User: The target is an NmrA-like domain-containing protein from Fusarium, possibly a single domain of it: MKLVIGGSTGYLGAEVVRQALSHPLITSVVALARRETHIPKGIDTQIAQSKFKSLTCSGFKDYPQDVRSEISDADACIWLIAITPARSST

The starting nanobody, numbered sequentially along its chain, is: QVQLQESGGGLVQAGGSLRLSCAVSGITVSKYVSYWYRQAPGKQRELVAIIILEEFIVYADSAKGRFTISRDNTKNTVYLQMDNLKPEDTAVYYCNAQKLIAFYWGQGTQVTVSS

Folding the sequences together gives this model.
């Protein structure tokens, strides 16, 4: 199973990547963020290198061709970039 | 027309349980990644749980061991079982379904946990 994970450099994104890399059914993980996503701690480096790819993208509406290609053949996309203005004064 | 409708919220004492339901129409929910989020007053909306193609489930640390996400594909419904509830779980709970660029939110259901 191939996953694309958007918002992968946040705390929750890193945890989703870690759980995906540890899962036997997940054979490929593409982390998509504005900056490089590093292999989470607690993951065997050789296993992560065989499953893991980090792509960078500056926007969340128009994707470069390499990003669109990865999305197009993914079994699921997990978007953790749900942007809701959470507060005004807090 | 796609509609996600949460239900099952309410007032419950600490240590109690609630089961949230998200009834989905207009899409086949099993073809989507399903999420539960929550938002407490004055806080950012935070992830609670994800179910991906039934074979892969993720929980936020705050939910692990107490909350269970599940899906009934014959009823096109997503559930969140919440056990051992704490006052800190007080929030509006939202379901969300996403496939590629398509995503849909429910209206939310209030959960209030009294001490």
């Amino acid at each position: 199973m191939k996953l694309v994970i958007g918002g992968s450099t946040g705390y929750l994104g890193a945890e989703v990547v870690r759980q995906a890399l540890s899962h036997p059914l997940i054979t490929s993980v593409v982390a998509l963020a504005r900056r490089e996503t590093h292999i989470p701690k607690g993951i065997d480096t050789q296993i992560a290198q065989s499953k893991f790819k980090s792509l960078t993208c500056s926007g969340f509406k128009d994707y470069p061709q390499d990003v669109r290609s990865e999305i197009s053949d993914a079994d699921a996309c997990i978007w953790l970039i749900a942007i809701t203005p959470a507060r005004s004064s807090t | 027309q796609v509609q996600l409708q949460e239900s099952g919220g309410g007032l419950v004492q600490a240590g109690g349980s609630l089961r949230l339901s998200c009834a989905v129409s207009g899409i086949t929910v099993s073809k989507y990644v399903s999420y539960w989020y929550r938002q407490a007053p004055g806080k950012q909306r935070e992830l609670v749980a994800i179910i991906i193609l039934e074979e892969f489930i993720v929980y936020a640390d705050s939910a692990k061991g107490r909350f269970t996400i599940s899906r009934d594909n014959t009823k096109n419904t997503v559930y969140l079982q919440m056990d051992n509830l704490k006052p800190e779980d007080t929030a509006v709970y939202y379901c969300n379904a996403q496939k590629l660029i398509a995503f849909y939110w429910g209206q939310g259901t209030q959960v209030t946990v009294s001490s």

Reply: Every structure and outcome here is a computed prediction, not a laboratory measurement.

User: What does p.Ile57Thr do in the nanobody's CDR2?

Reply: Ile57 only grazes the target's Gln19. The mutant performs about the same in silico and is not kept. Threonine grazes Gln19 too, so little changes.

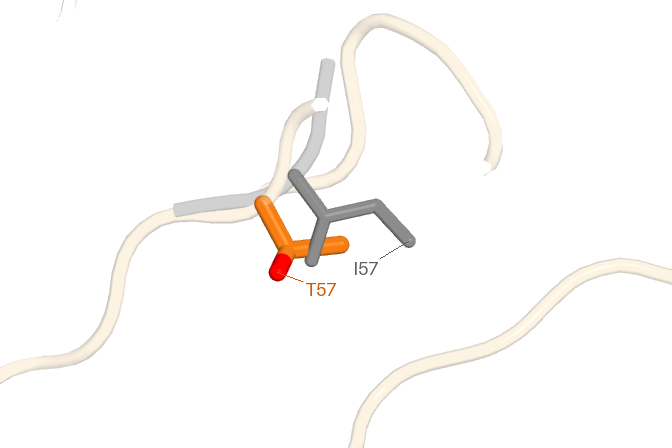
Close-up of p.Ile57Thr, with the old side chain gray, the new one orange and no target residue (blue in these views) near enough to draw. Each close-up shows one of several predicted models, with close polar atoms joined by dashes; the discussion ignores those that don't recur across predictions.

User: And p.Tyr59Ala, also in CDR2?

Reply: Tyr59 brushes the target's Gln19. The mutant is a poorer predicted binder. Alanine makes no lasting contact, and binder Glu55 loses its backbone hydrogen bond to target His23, so the ring may support the loop.

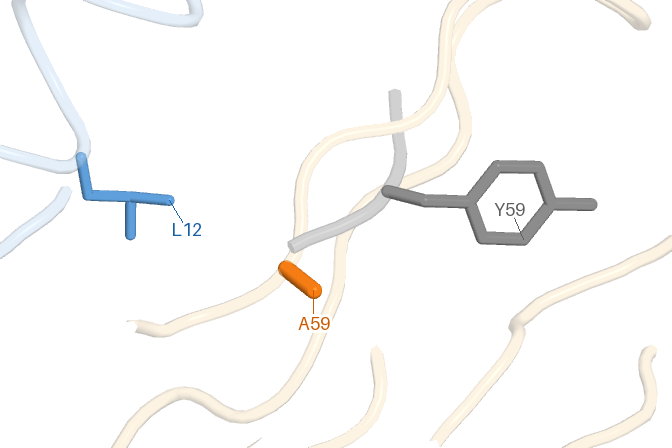
p.Tyr59Ala beside target Leu12.

User: What about p.Ile50Trp + p.Ile52Tyr + p.Phe56Leu in that loop?

Reply: Ile50 lightly touches the target's Val16, Ile78 and Leu80, Ile52 rests on Ile78, and Phe56 lies against Leu3, Gln19, Ala20 and His23. This mutant is predicted to bind far worse, with no reliable pose. Two bulky rings may crowd the interface while leucine underfills it, but their effects cannot be separated.

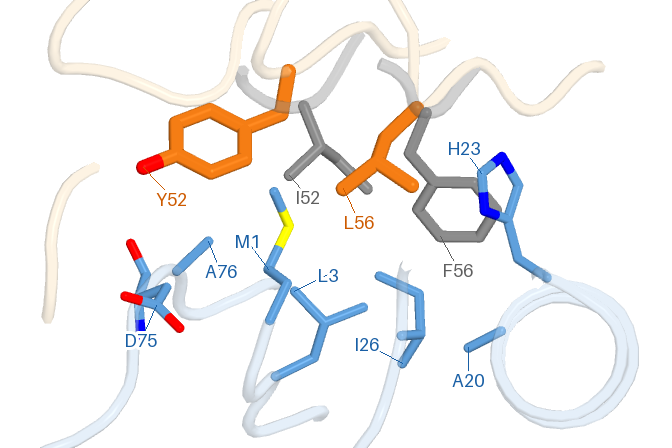
p.Ile52Tyr + p.Phe56Leu laid onto the parent's pose, near target Leu3, Ala20 and His23.

User: How does p.Tyr35Ala in CDR1 fare?

Reply: Tyr35 packs against the target's Ile78 and hydrogen-bonds to the Trp79 backbone. The mutant underperforms in silico. Alanine keeps neither contact, which probably explains the result, and binder Glu55's bond to target His23 also disappears.

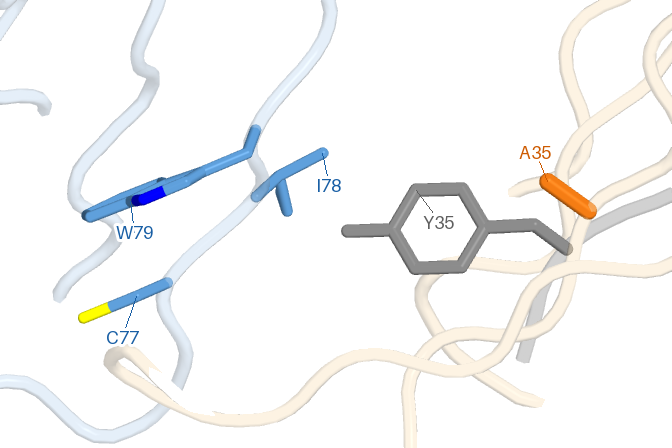
p.Tyr35Ala with target Cys77, Ile78 and Trp79.

User: What happens with p.Ile52Gly?

Reply: Ile52 sits on Ile78, in a target strand. The mutant is a much poorer predicted binder, and its placement is uncertain. Glycine presumably leaves a hydrophobic gap and loosens CDR2.

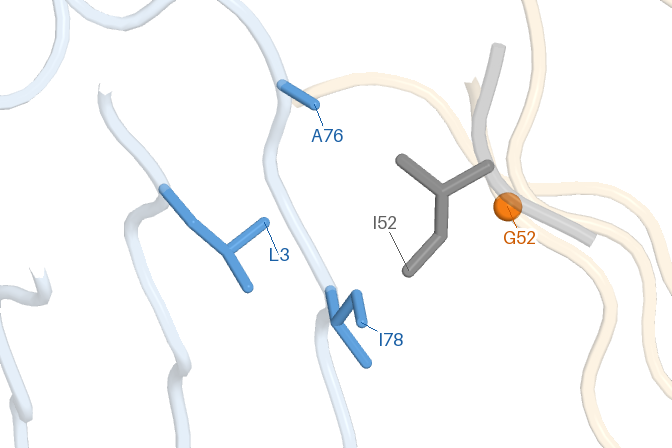
p.Ile52Gly with target Leu3, Ala76 and Ile78.

User: And p.Gln98Leu + p.Leu100Ser in CDR3?

Reply: Gln98 leans on the target's Trp79, while Leu100 skims Ile71 and Cys77. The pair underperforms badly in silico and yields no dependable pose. Losing the polar amide or the longer side chain at 100 could be responsible.

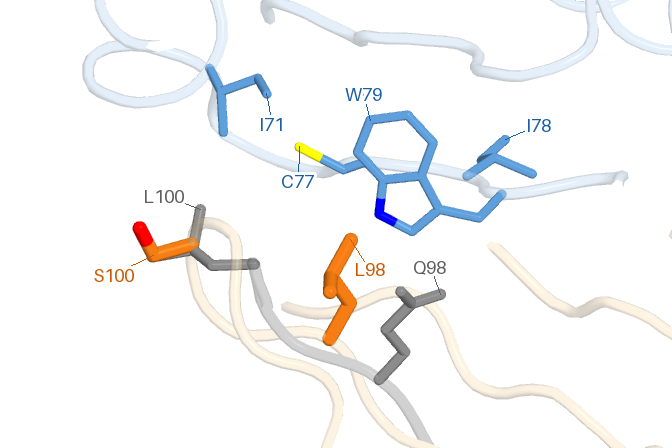
p.Gln98Leu + p.Leu100Ser with target Ile71, Cys77, Ile78 and Trp79.

User: What about p.Tyr35Trp?

Reply: This replaces the tyrosine that meets target Ile78 and the Trp79 backbone. The mutant is predicted to bind worse, and no clear pose emerges. Tryptophan is bulkier and lacks the hydroxyl, so it probably cannot reproduce tyrosine's fit.

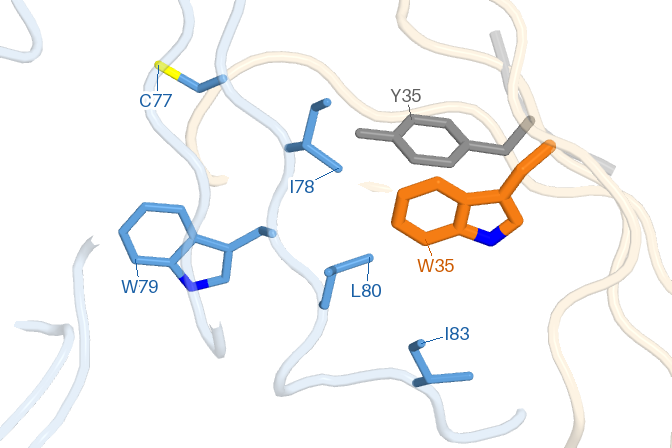
p.Tyr35Trp with target Cys77 to Leu80 and Ile83.

User: And p.Tyr35Phe + p.Phe56Val?

Reply: Tyr35 holds the target's Ile78 and Trp79, and Phe56 covers Leu3, Gln19, Ala20 and His23. Together the mutations give a poorer predicted binder. Phe35 retains Ile78 but loses the hydrogen bond, and Val56 meets Met1, His23 and Ile26. Binder Ile50, Ile52 and Phe103 gain packing, but Glu55 loses its bond to target His23. Either mutation could be costly.

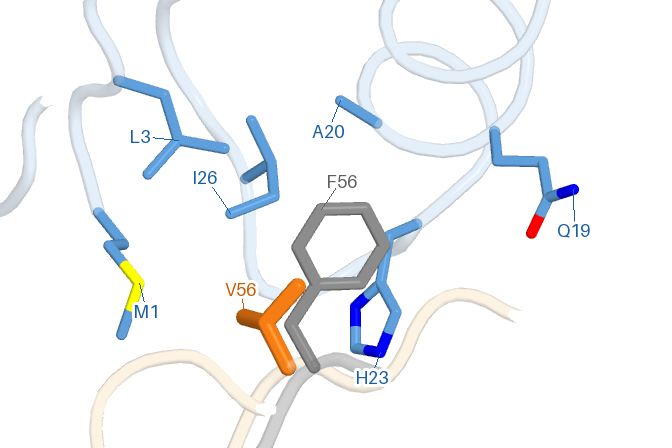
p.Phe56Val with target Met1, Leu3, Gln19, Ala20, His23 and Ile26.

User: What does p.Ile50Pro do?

Reply: Ile50 is in light contact with target Val16, Ile78 and Leu80. The mutant underperforms in silico, without a trustworthy pose. Proline lacks a backbone NH and may distort the start of CDR2.

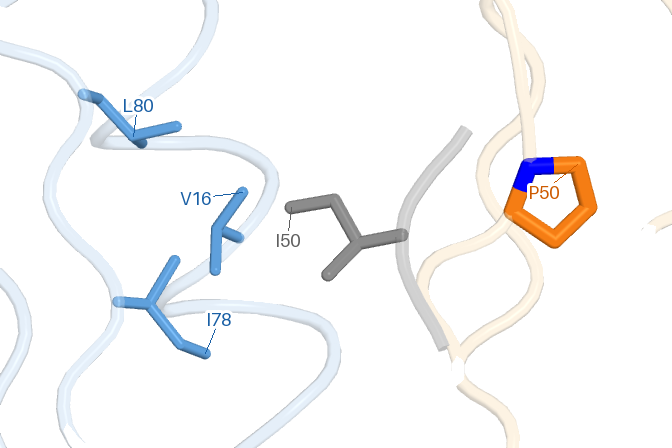
p.Ile50Pro laid onto the parent's pose, with target Val16, Ile78 and Leu80.

User: How about p.Phe56Met?

Reply: Phe56 spans the target's Leu3, Gln19, Ala20 and His23. The mutant is predicted to bind worse. In a shifted pose, methionine keeps only Gln19 and Ala20. Binder Val33 gains target Ile78, but Glu55 loses its bond to His23. A broad, rigid ring seems to fill this site better than a flexible chain.

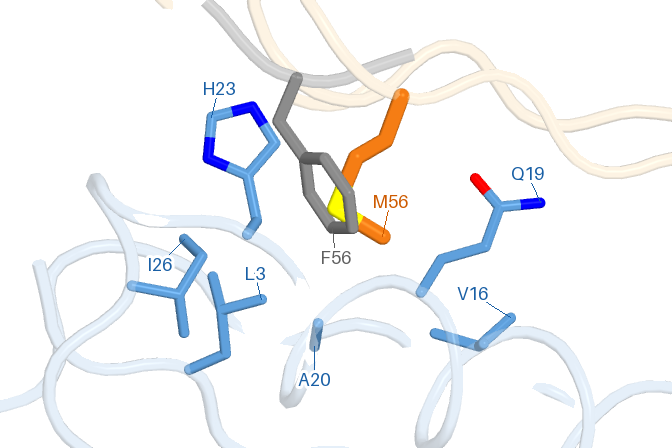
p.Phe56Met with target Leu3, Val16, Gln19, Ala20, His23 and Ile26.

User: And its CDR2 neighbor, with p.Leu53Trp?

Reply: Leu53 rests against the target's Met1. Predicted binding is essentially unchanged, so the parent sequence stays. Tryptophan adds target Ile26, Asp75 and Ala76, and binder Ile50 settles onto Ile78. There seems to be room here, but extra contact brings no clear gain.

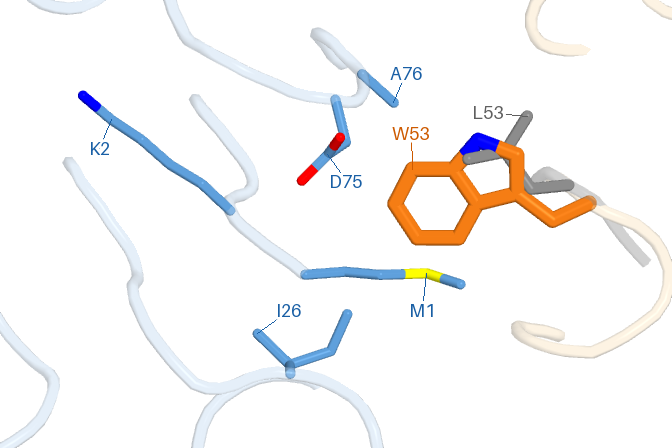
p.Leu53Trp with target Met1, Lys2, Ile26, Asp75 and Ala76.

User: What about p.Val33Gly in CDR1?

Reply: Val33 just reaches the target's Ala76, Cys77 and Ile78. The result is a poorer predicted binder. Glycine has no steady contact, although binder Tyr35 gains a hydrogen bond to the target's Cys77 backbone. Valine may help by stiffening the chain and covering the target strand.

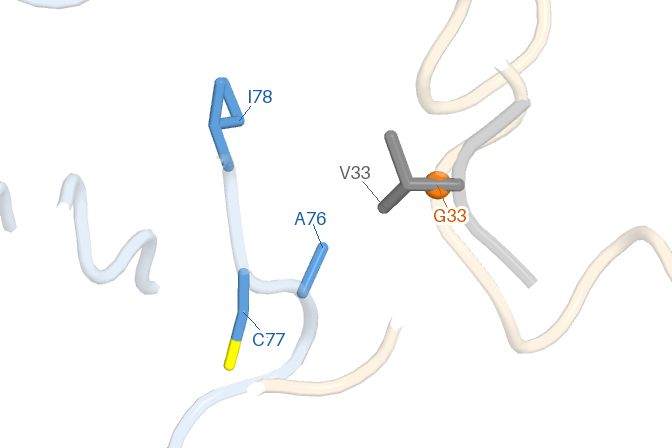
p.Val33Gly with target Ala76, Cys77 and Ile78.

User: And p.Ile50Met?

Reply: Ile50 skirts target Val16, Ile78 and Leu80. This mutant underperforms in silico and has no convincing pose. Since proline also fares worse, isoleucine's branched shape may matter beyond simple hydrophobicity.

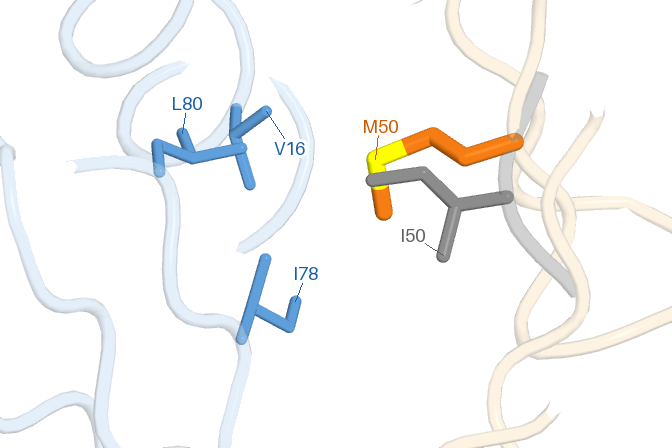
p.Ile50Met with target Val16, Ile78 and Leu80.

User: What does p.Glu55Asp + p.Ile57Thr do?

Reply: Glu55 has a backbone hydrogen bond to the target's His23 and lies against Leu25, while Ile57 grazes Gln19. The mutant outperforms in silico and becomes the parent sequence. The pose shifts: Asp55 hydrogen-bonds to and packs against His23, and Thr57 forms a backbone hydrogen bond with Gln19. Binder Leu53 gains target His23 and Leu25, and Val58 gains Glu15. Thr57 alone was neutral, so the shorter aspartate may draw the loop closer, by itself or with threonine's help.

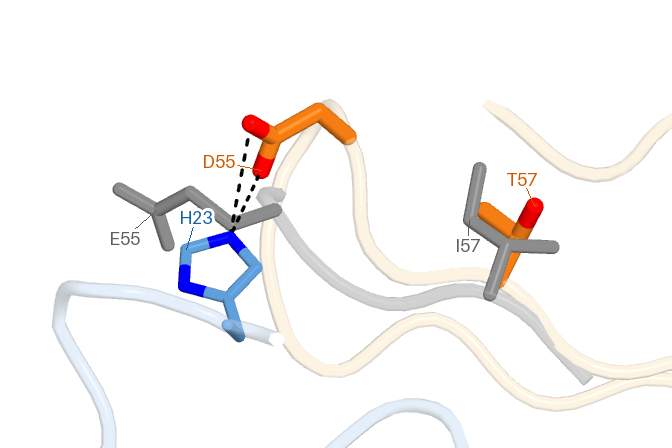
p.Glu55Asp + p.Ile57Thr near target His23, with the old binder laid onto the new pose.

User: How does p.Ile52Leu fare on that parent?

Reply: Ile52 contacts the target's Ile78. The mutant is a better predicted binder and is carried forward. Leucine meets Leu3 on another target strand. Unlike glycine it preserves hydrophobic bulk, and its different branching probably suits the space.

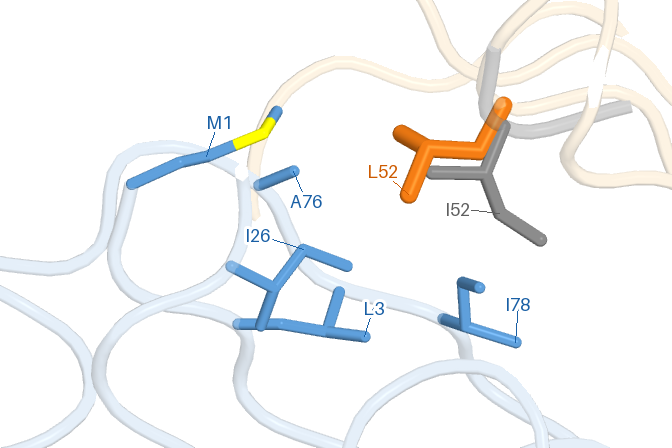
p.Ile52Leu with target Met1, Leu3, Ile26, Ala76 and Ile78.

User: What about p.Ser30Asp + p.Leu100Lys + p.Ile101Leu?

Reply: Ser30 in CDR1 and Ile101 in CDR3 have no stable contacts, and Leu100 brushes target Ile71, Ala74, Cys77 and Trp79. The mutant is predicted to bind better and becomes the parent sequence. Asp30 still makes no steady contact, Lys100 hydrogen-bonds to the target's Ser72 backbone, and Leu101 nestles against Tyr63, Ile71 and Trp79. Binder Leu52 gains target Ile78, and Gln98 gains Cys77 and a bond to the Trp79 backbone, while Phe103 loses Pro85. A better-seated CDR3 is plausible, though no single mutation can be credited.

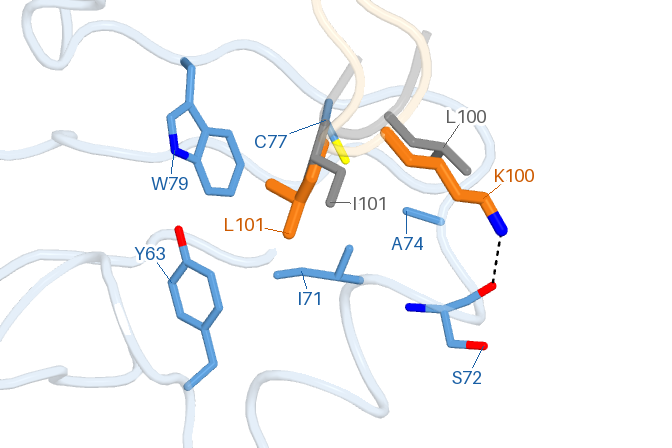
p.Leu100Lys + p.Ile101Leu with target Tyr63, Ile71, Ser72, Ala74, Cys77 and Trp79.

User: And p.Val29Ser in CDR1?

Reply: Val29 has no lasting contact with the target. The mutant outperforms its parent in silico and is kept. Serine has no such contact either, yet binder Phe56 gains target Ile78, Val58 gains Leu12, and Asp61 forms a backbone hydrogen bond with Tyr11. The contacts do not explain how serine brings this about.

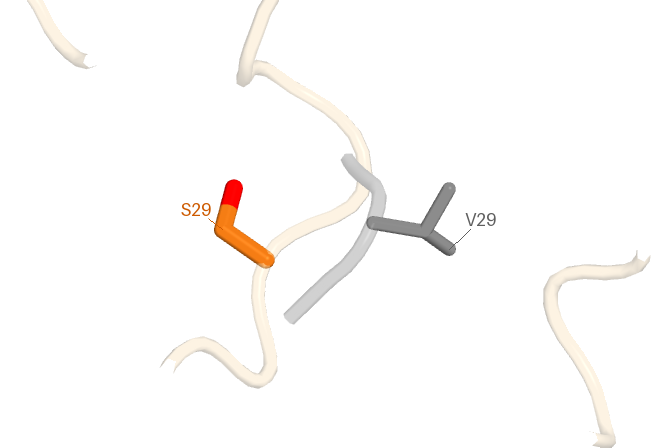
p.Val29Ser with the old binder laid onto the new pose and no target residue near enough to draw.

User: Which design comes out best, and what does this target want?

Reply: The best carries p.Val29Ser + p.Ser30Asp + p.Ile52Leu + p.Glu55Asp + p.Ile57Thr + p.Leu100Lys + p.Ile101Leu. It is a far better predicted binder than the start, with a confidently modelled interface: QVQLQESGGGLVQAGGSLRLSCAVSGITSDKYVSYWYRQAPGKQRELVAIILLEDFTVYADSAKGRFTISRDNTKNTVYLQMDNLKPEDTAVYYCNAQKKLAFYWGQGTQVTVSS

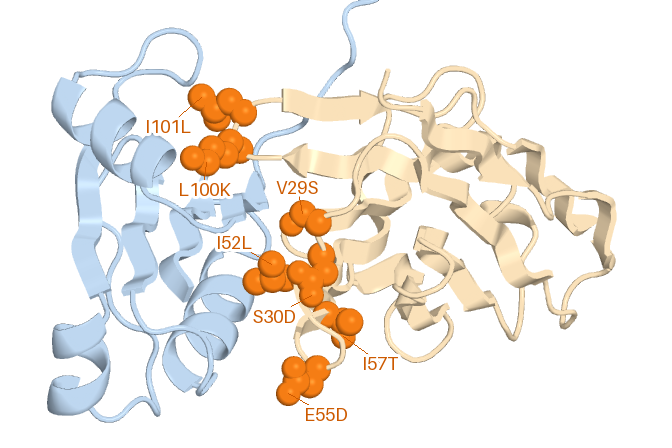
The final complex, with the target pale blue, the binder pale orange and side chains that differ from the start as orange spheres.

The predictions favor a close hydrophobic fit around the target's Leu3, Val16, Ala20 and Ile78, supplied by phenylalanine at binder position 56 and branched aliphatic side chains at 33, 50 and 52. Leucine at 101 covers target Tyr63, Ile71 and Trp79.

They also favor hydrogen bonds around that core: binder Tyr35 and Gln98 to the target's Trp79 backbone, Lys100 to the Ser72 backbone, Asp55 to His23, and Thr57 to Gln19.

Position 53 tolerates more bulk, but the predictions argue against glycine at 33 or 52, alanine at 59, and the replacements tried for Tyr35, Ile50 and Phe56.